Changing an antibody Fv against a Nonomuraea Dps-family protein

The target, a DNA-binding ferritin-like protein (Dps family) from Nonomuraea, or possibly one domain of it: MGIQDIIEGKKQWRAHMARVKALPPDYEIVYKEIQRYYFKVGPIGLADGSLLTGLLEFFEEGVAAGTGALELIGDDVAAFADGLIKDSRTFAEVYQESISGEPGTAEK

The starting Fv: VH: EVQLLESGGGLVQPGGSLRLSCAASGFTFSNYAMTWVRQAPGKGLEWVSSISDDGSDTYYADSVKGRFTISRDNSKNTLYLQMNSLRAEDTAVYYCAKEDSVFNYFLFGDLWGRGTLVTVSS VL: DIQMTQSPSSLSASVGDRVTITCRASQSVDDALNWYQQKPGKAPKLLIYAAEYVLSGVPSRFSGSGSGTDFTLTISSLQPEDFATYYCQQSYSIAWTFGQGTKLEIK

At the site, CDR-H3 lies between the target's N-terminal helix (I6, G9, K10, W13) and a patch formed by target F39, L46 and A47. CDR-L1 and CDR-L3 meet that helix too, while CDR-L2 faces target R36, F39 and K40. Binder residues are labelled VH or VL and numbered sequentially along each chain.

All structures and binding effects here are computational predictions, not experimental measurements. Each mutant is made from and compared with the baseline, the best design so far.

1. VL W96F is predicted to improve the binder. The CDR-L3 tryptophan has no steady target contact, whereas phenylalanine packs on target I6, which VL I94 no longer touches. The smaller ring probably fits better against this aliphatic side chain. The mutant becomes the baseline.

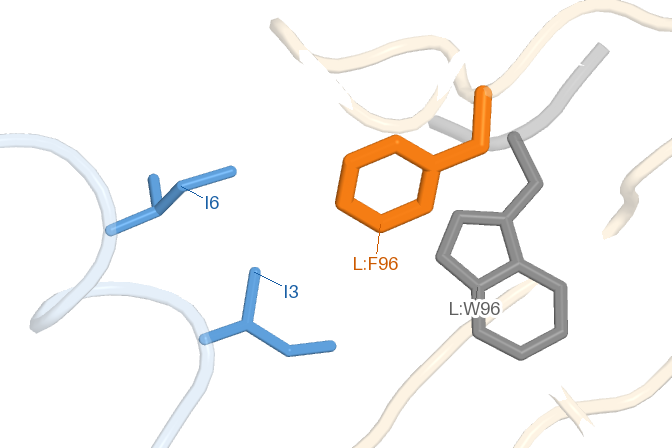
VL W96F near target I3 and I6, with the old side chain gray, the new one orange and target residues blue. Only one of the repeated predictions is pictured each time, with dashes for its possible hydrogen bonds; the text follows the consensus of the predictions, so the two can differ.

2. VH S50I with VH K98Y makes predicted binding far weaker. Neither original residue steadily touches the target. VH I50, in CDR-H2, now packs on target I3, as do VH S52 and D57 in a shifted pose, while VH Y98 makes no steady contact. Added bulk may disturb how the loops sit, but the two effects cannot be separated. Both changes are dropped.

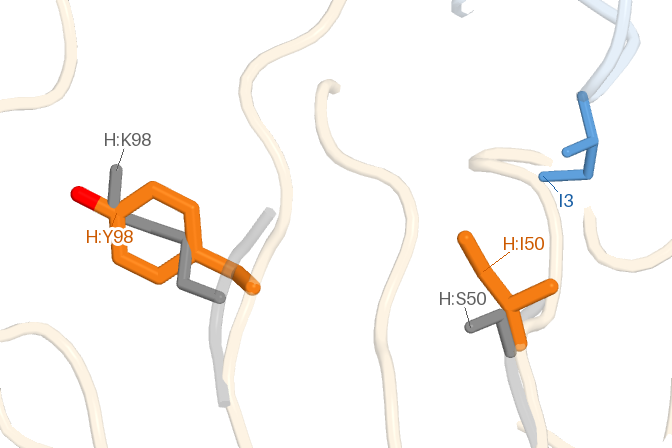
VH S50I and VH K98Y with target I3, the old binder laid onto the new pose.

3. VL E52K sends computed binding sharply down. Neither side chain at this CDR-L2 position contacts the target steadily, but neighboring VL Y53 loses its packing on target R36. Reversing the charge near an arginine plausibly introduces repulsion, even without direct contact. The glutamate stays.

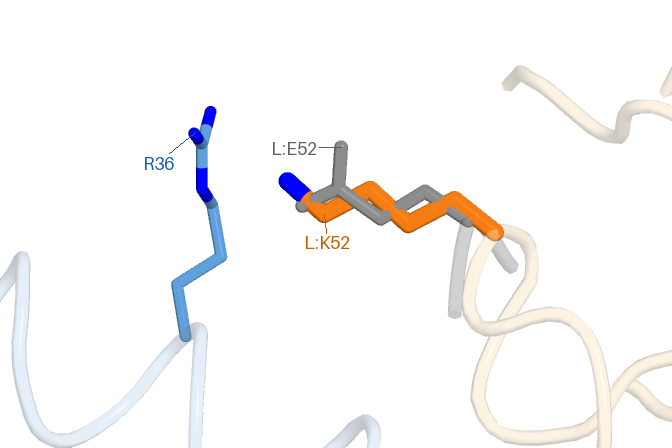
VL E52K near target R36.

4. With VH S101R and VH L107F in CDR-H3, the model falls far short of the baseline. The serine's hydrogen bond to the target A47 backbone gives way to arginine packing on target M1 and A47, and VH 107 trades target I6 for M1. The pose shifts, separating VH F103 from target L52, VL Y49 from the target F39 backbone and VL Y53 from target R36. The larger pair may crowd the interface. Neither is kept.

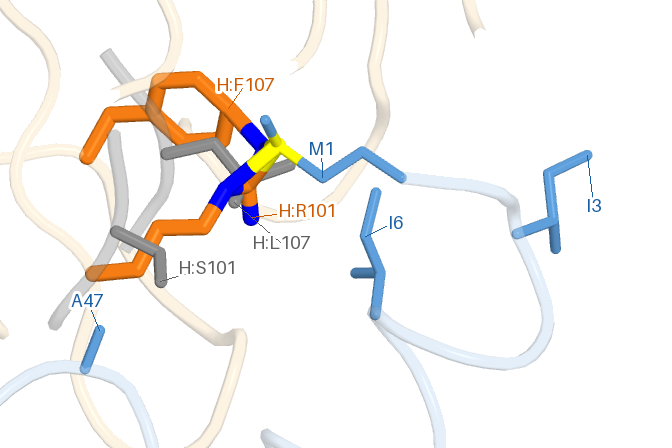
VH S101R and VH L107F among target M1, I3, I6 and A47.

5. VL Y92D likely strengthens engagement with the target, according to the prediction. The CDR-L3 tyrosine packs on target K10 and hydrogen-bonds to it. Aspartate keeps the packing and forms a salt bridge, so complementary charge appears to suit this lysine better than a neutral ring. This is the new baseline.

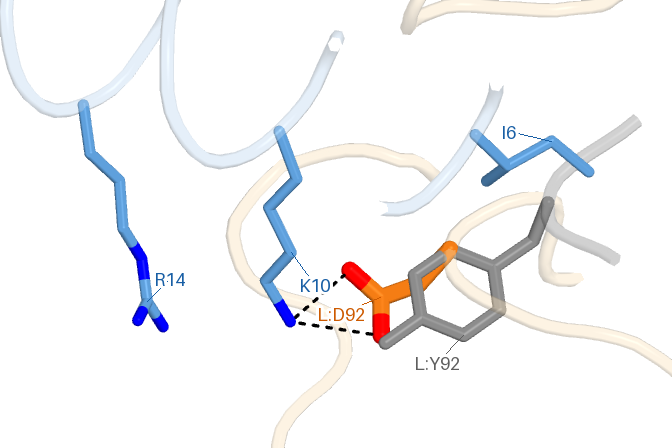
VL Y92D beside target I6, K10 and R14.

6. Under VH Y105I, predicted binding is far worse. Isoleucine packs on the same target residues as tyrosine, G9, K10 and W13, although VL Y53 loses target R36. Glycine leaves a flat spot on a helix, which a broad ring may cover better than a branched side chain. The tyrosine remains.

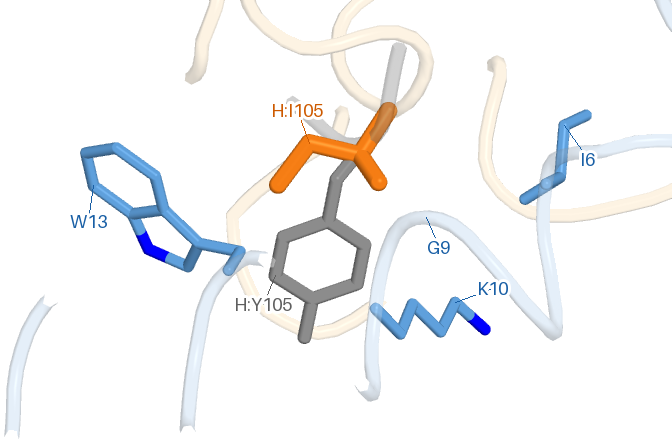
VH Y105I against target I6, G9, K10 and W13.

7. VH S101D with VL D92Y yields a severely impaired binder in the prediction. The reversion gives up the salt bridge to target K10 for a backbone hydrogen bond, undoing the gain of mutant 5. VH 101 moves from grazing target A47 to packing on target M1, the pose shifts, and VH N104 loses target D48. A carboxylate in these largely nonpolar surroundings may add to the cost. The pair is discarded.

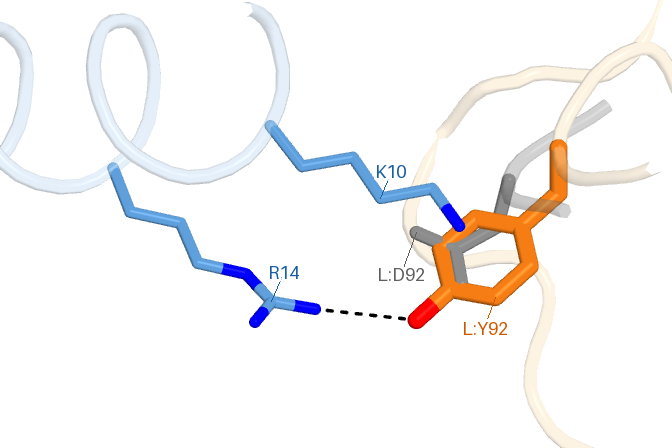
VL D92Y near target K10 and R14.

8. VL A50I leaves predicted potency about the same. Alanine in CDR-L2 only brushes target F39, while isoleucine packs on it. However, the pose shifts and VL Y49 loses its own packing on that ring, so one hydrophobic contact seems merely to replace another. The baseline stands.

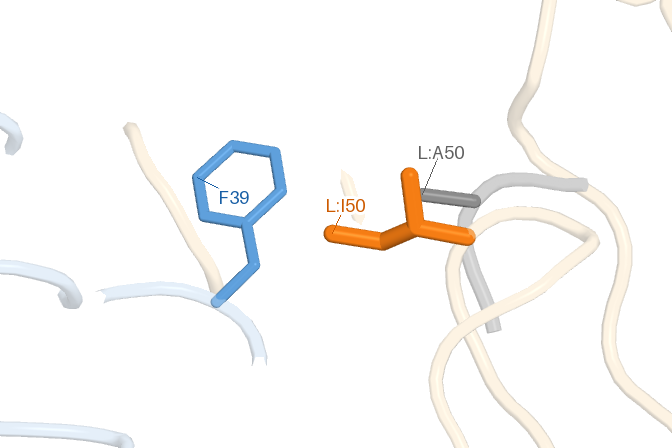
VL A50I beside target F39.

9. VL D30S keeps computed binding roughly flat. The CDR-L1 salt bridge to target R14 disappears, and serine makes no steady contact. Elsewhere, VL A50 gains target F39 and VH L107 loses target I6. This bridge apparently contributes little overall, perhaps because water competes for its charges. The change is not adopted.

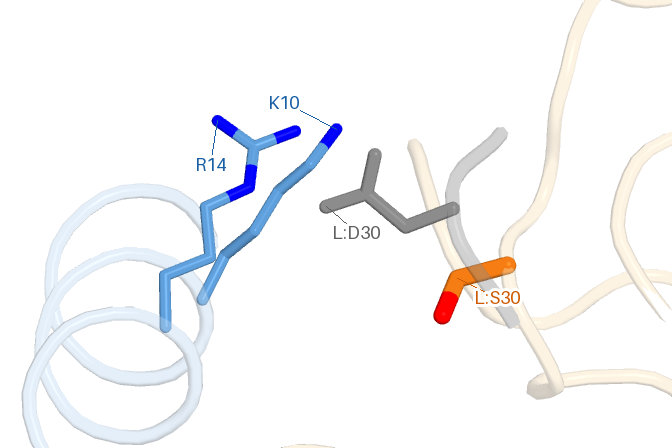
VL D30S near target K10 and R14.

10. Carrying VH D57S and VH V102L, the binder is expected to underperform the baseline. VH 57, in CDR-H2, loses its packing on target G2. Leucine touches target F39 and L46 just as valine does, but VL Y49 loses its packing on target F39. This mutant alone cannot show which change is responsible, and neither goes forward.

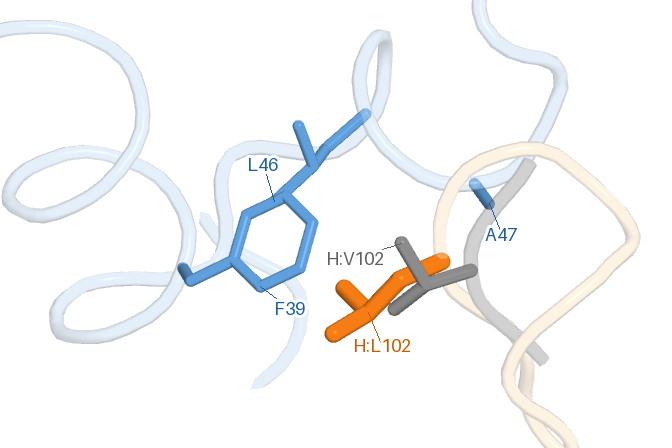
VH V102L with target F39, L46 and A47.

11. With VH F103W and VH Y105F, modelled engagement likely fades. Tryptophan retains the phenylalanine's packing on target Q12, W13, H16, G49 and L52 and its backbone hydrogen bonds with target L46 and A47, and also reaches target G9. VH 105 exchanges target W13 for I6. The enlarged ring may nudge its neighbor aside, though its own effect is unresolved. Both are left out.

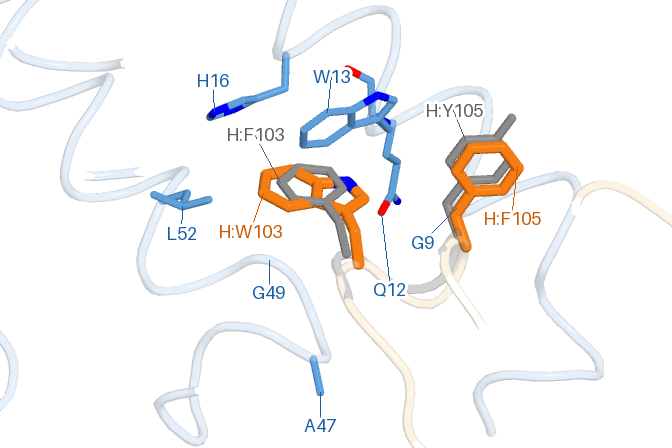
VH F103W and VH Y105F with target G9, Q12, W13, H16, A47, G49 and L52.

12. Under VL Y53G, predicted binding is much worse. In the baseline, this CDR-L2 tyrosine hydrogen-bonds to target Q35 and packs on target R36 and F39. The mutant cannot be placed on the target with confidence, so its contacts are unknown. Glycine removes the side chain and may loosen the loop, which suggests the tyrosine is an anchor. It is retained.

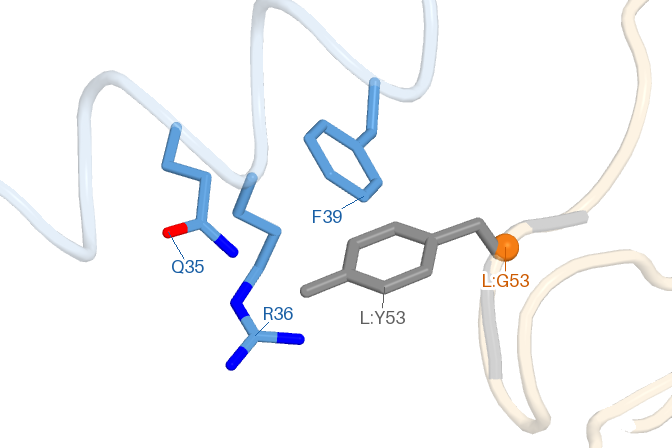
VL Y53G with target Q35, R36 and F39, the mutant laid onto the earlier design's pose.

13. VH L107E with VL Y53F is predicted to impair the binder greatly. VH 107 loses target I6, a poor partner for a charged side chain. In a shifted pose, VL F53 leaves target Q35, R36 and F39 for target M17. Losing either the hydrophobic contact or the hydroxyl could be responsible. The baseline is unchanged.

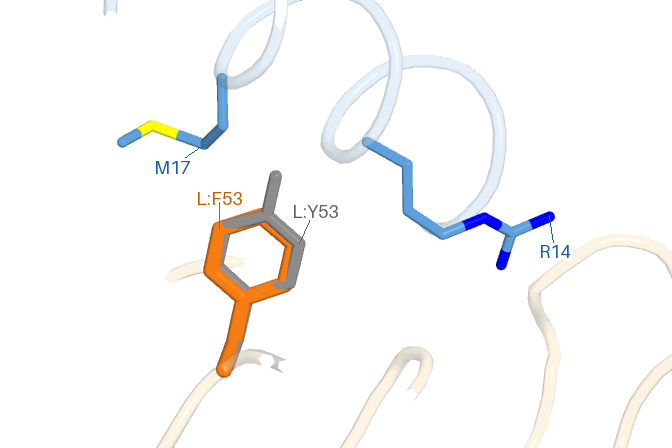
VL Y53F near target R14 and M17, the old binder laid onto the new pose.

14. VH S101P makes the binder neither clearly more nor less potent in the prediction. Proline packs on target A47, which serine hardly reaches. The loop evidently tolerates a compact nonpolar residue here, but the added contact brings no clear benefit. Serine stays in the baseline.

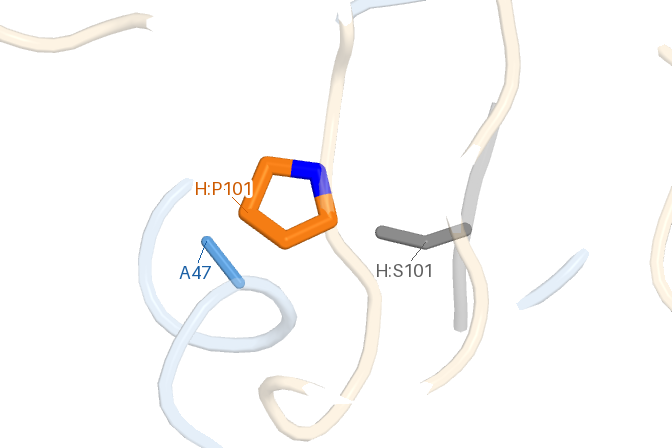
VH S101P next to target A47.

15. VH V102L, now alone, lowers computed binding. Both side chains pack on target F39 and L46, but the pose shifts with leucine, suggesting that the space suits the shorter valine. This change could account for the loss in mutant 10, and it is again rejected.

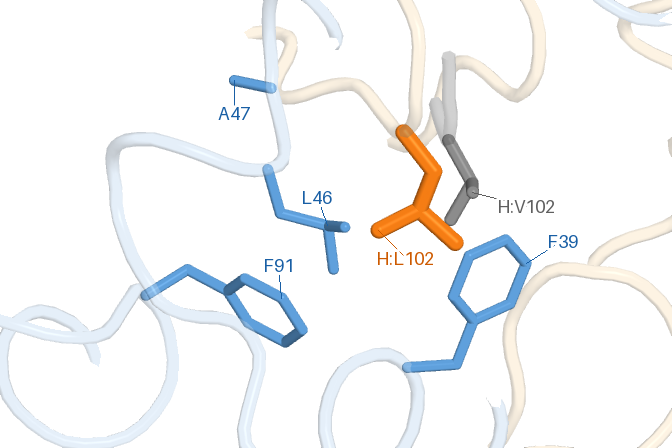
VH V102L among target F39, L46, A47 and F91.

16. With only VH Y105F in place, the model underperforms the baseline. Packing on target G9, K10 and W13 persists, so the contacts do not explain the loss. The milder penalty than with isoleucine suggests that both ring and hydroxyl matter. This change could also account for mutant 11, so VH F103W cannot be judged from that pair. Tyrosine is kept.

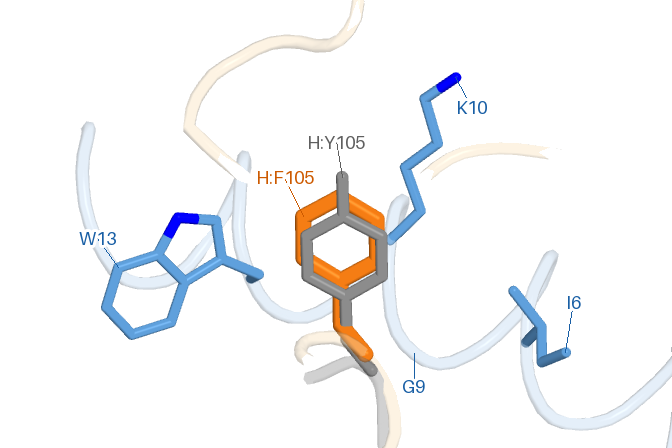
VH Y105F against target I6, G9, K10 and W13.

17. With VH S101V and VL I94Y, predicted engagement likely intensifies. Valine packs on target M1 and A47, where serine only grazes the latter. The CDR-L3 tyrosine keeps isoleucine's contact with target I3, adds target I6 and hydrogen-bonds to the target M1 backbone. VL D30 also gains packing on target K10. The pair seems to enclose the target's N-terminus more fully, though neither change can be credited alone. Both enter the baseline.

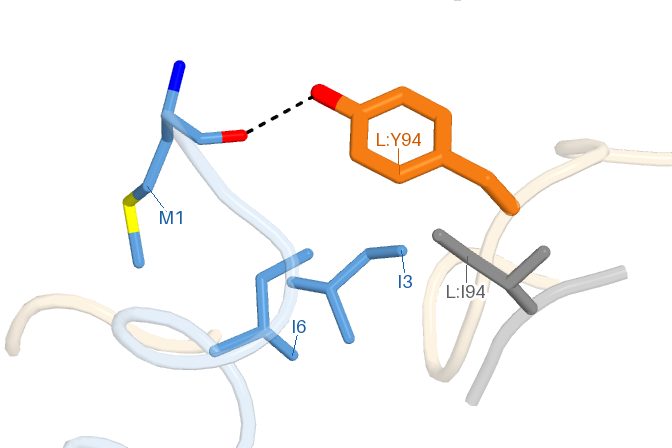
VL I94Y with target M1, I3 and I6.

The best design overall combines VH S101V with VL Y92D, I94Y and W96F. It is predicted to bind far better than the starting Fv, with a confidently modelled interface.

Its sequence: VH: EVQLLESGGGLVQPGGSLRLSCAASGFTFSNYAMTWVRQAPGKGLEWVSSISDDGSDTYYADSVKGRFTISRDNSKNTLYLQMNSLRAEDTAVYYCAKEDVVFNYFLFGDLWGRGTLVTVSS VL: DIQMTQSPSSLSASVGDRVTITCRASQSVDDALNWYQQKPGKAPKLLIYAAEYVLSGVPSRFSGSGSGTDFTLTISSLQPEDFATYYCQQSDSYAFTFGQGTKLEIK

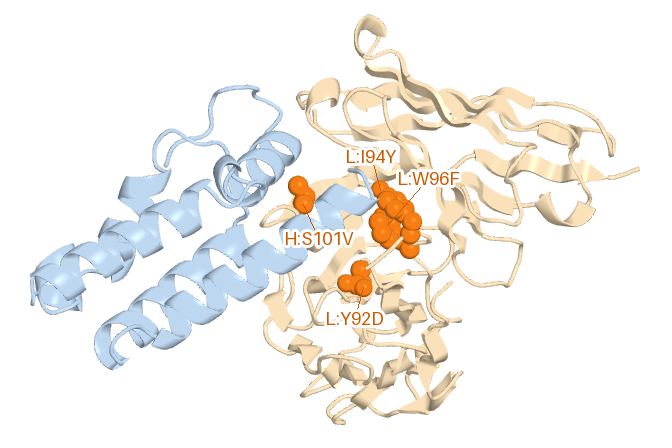
The final complex, with the target pale blue, the binder pale orange and side chains that differ from the start as orange spheres.

The predictions favor a CDR-H3 that keeps VH F103 packed among target Q12, W13, H16, G49 and L52, with VH F103 and N104 pairing with the target backbone around A47. They prefer valine to leucine at VH 102, against target F39 and L46, and tyrosine to phenylalanine or isoleucine at VH 105, over target G9 and K10. VL Y53 appears to anchor the other side, on target R36 and F39.

Around target M1, I3 and I6, the favored surface is largely hydrophobic: VL F96, VH L107 and, as a pair, VH V101 and VL Y94. An acidic residue at VL 92 is favored for target K10, whereas the salt bridge to target R14 seems dispensable.

The predictions argue against lysine at VL 52 and against removing the VL 53 side chain. With less certainty, because they appear only in pairs, they also disfavor charge at VH 101 or 107 and added bulk at VH 50 or 98. Extra contacts are not enough in these models, especially when they displace existing ones.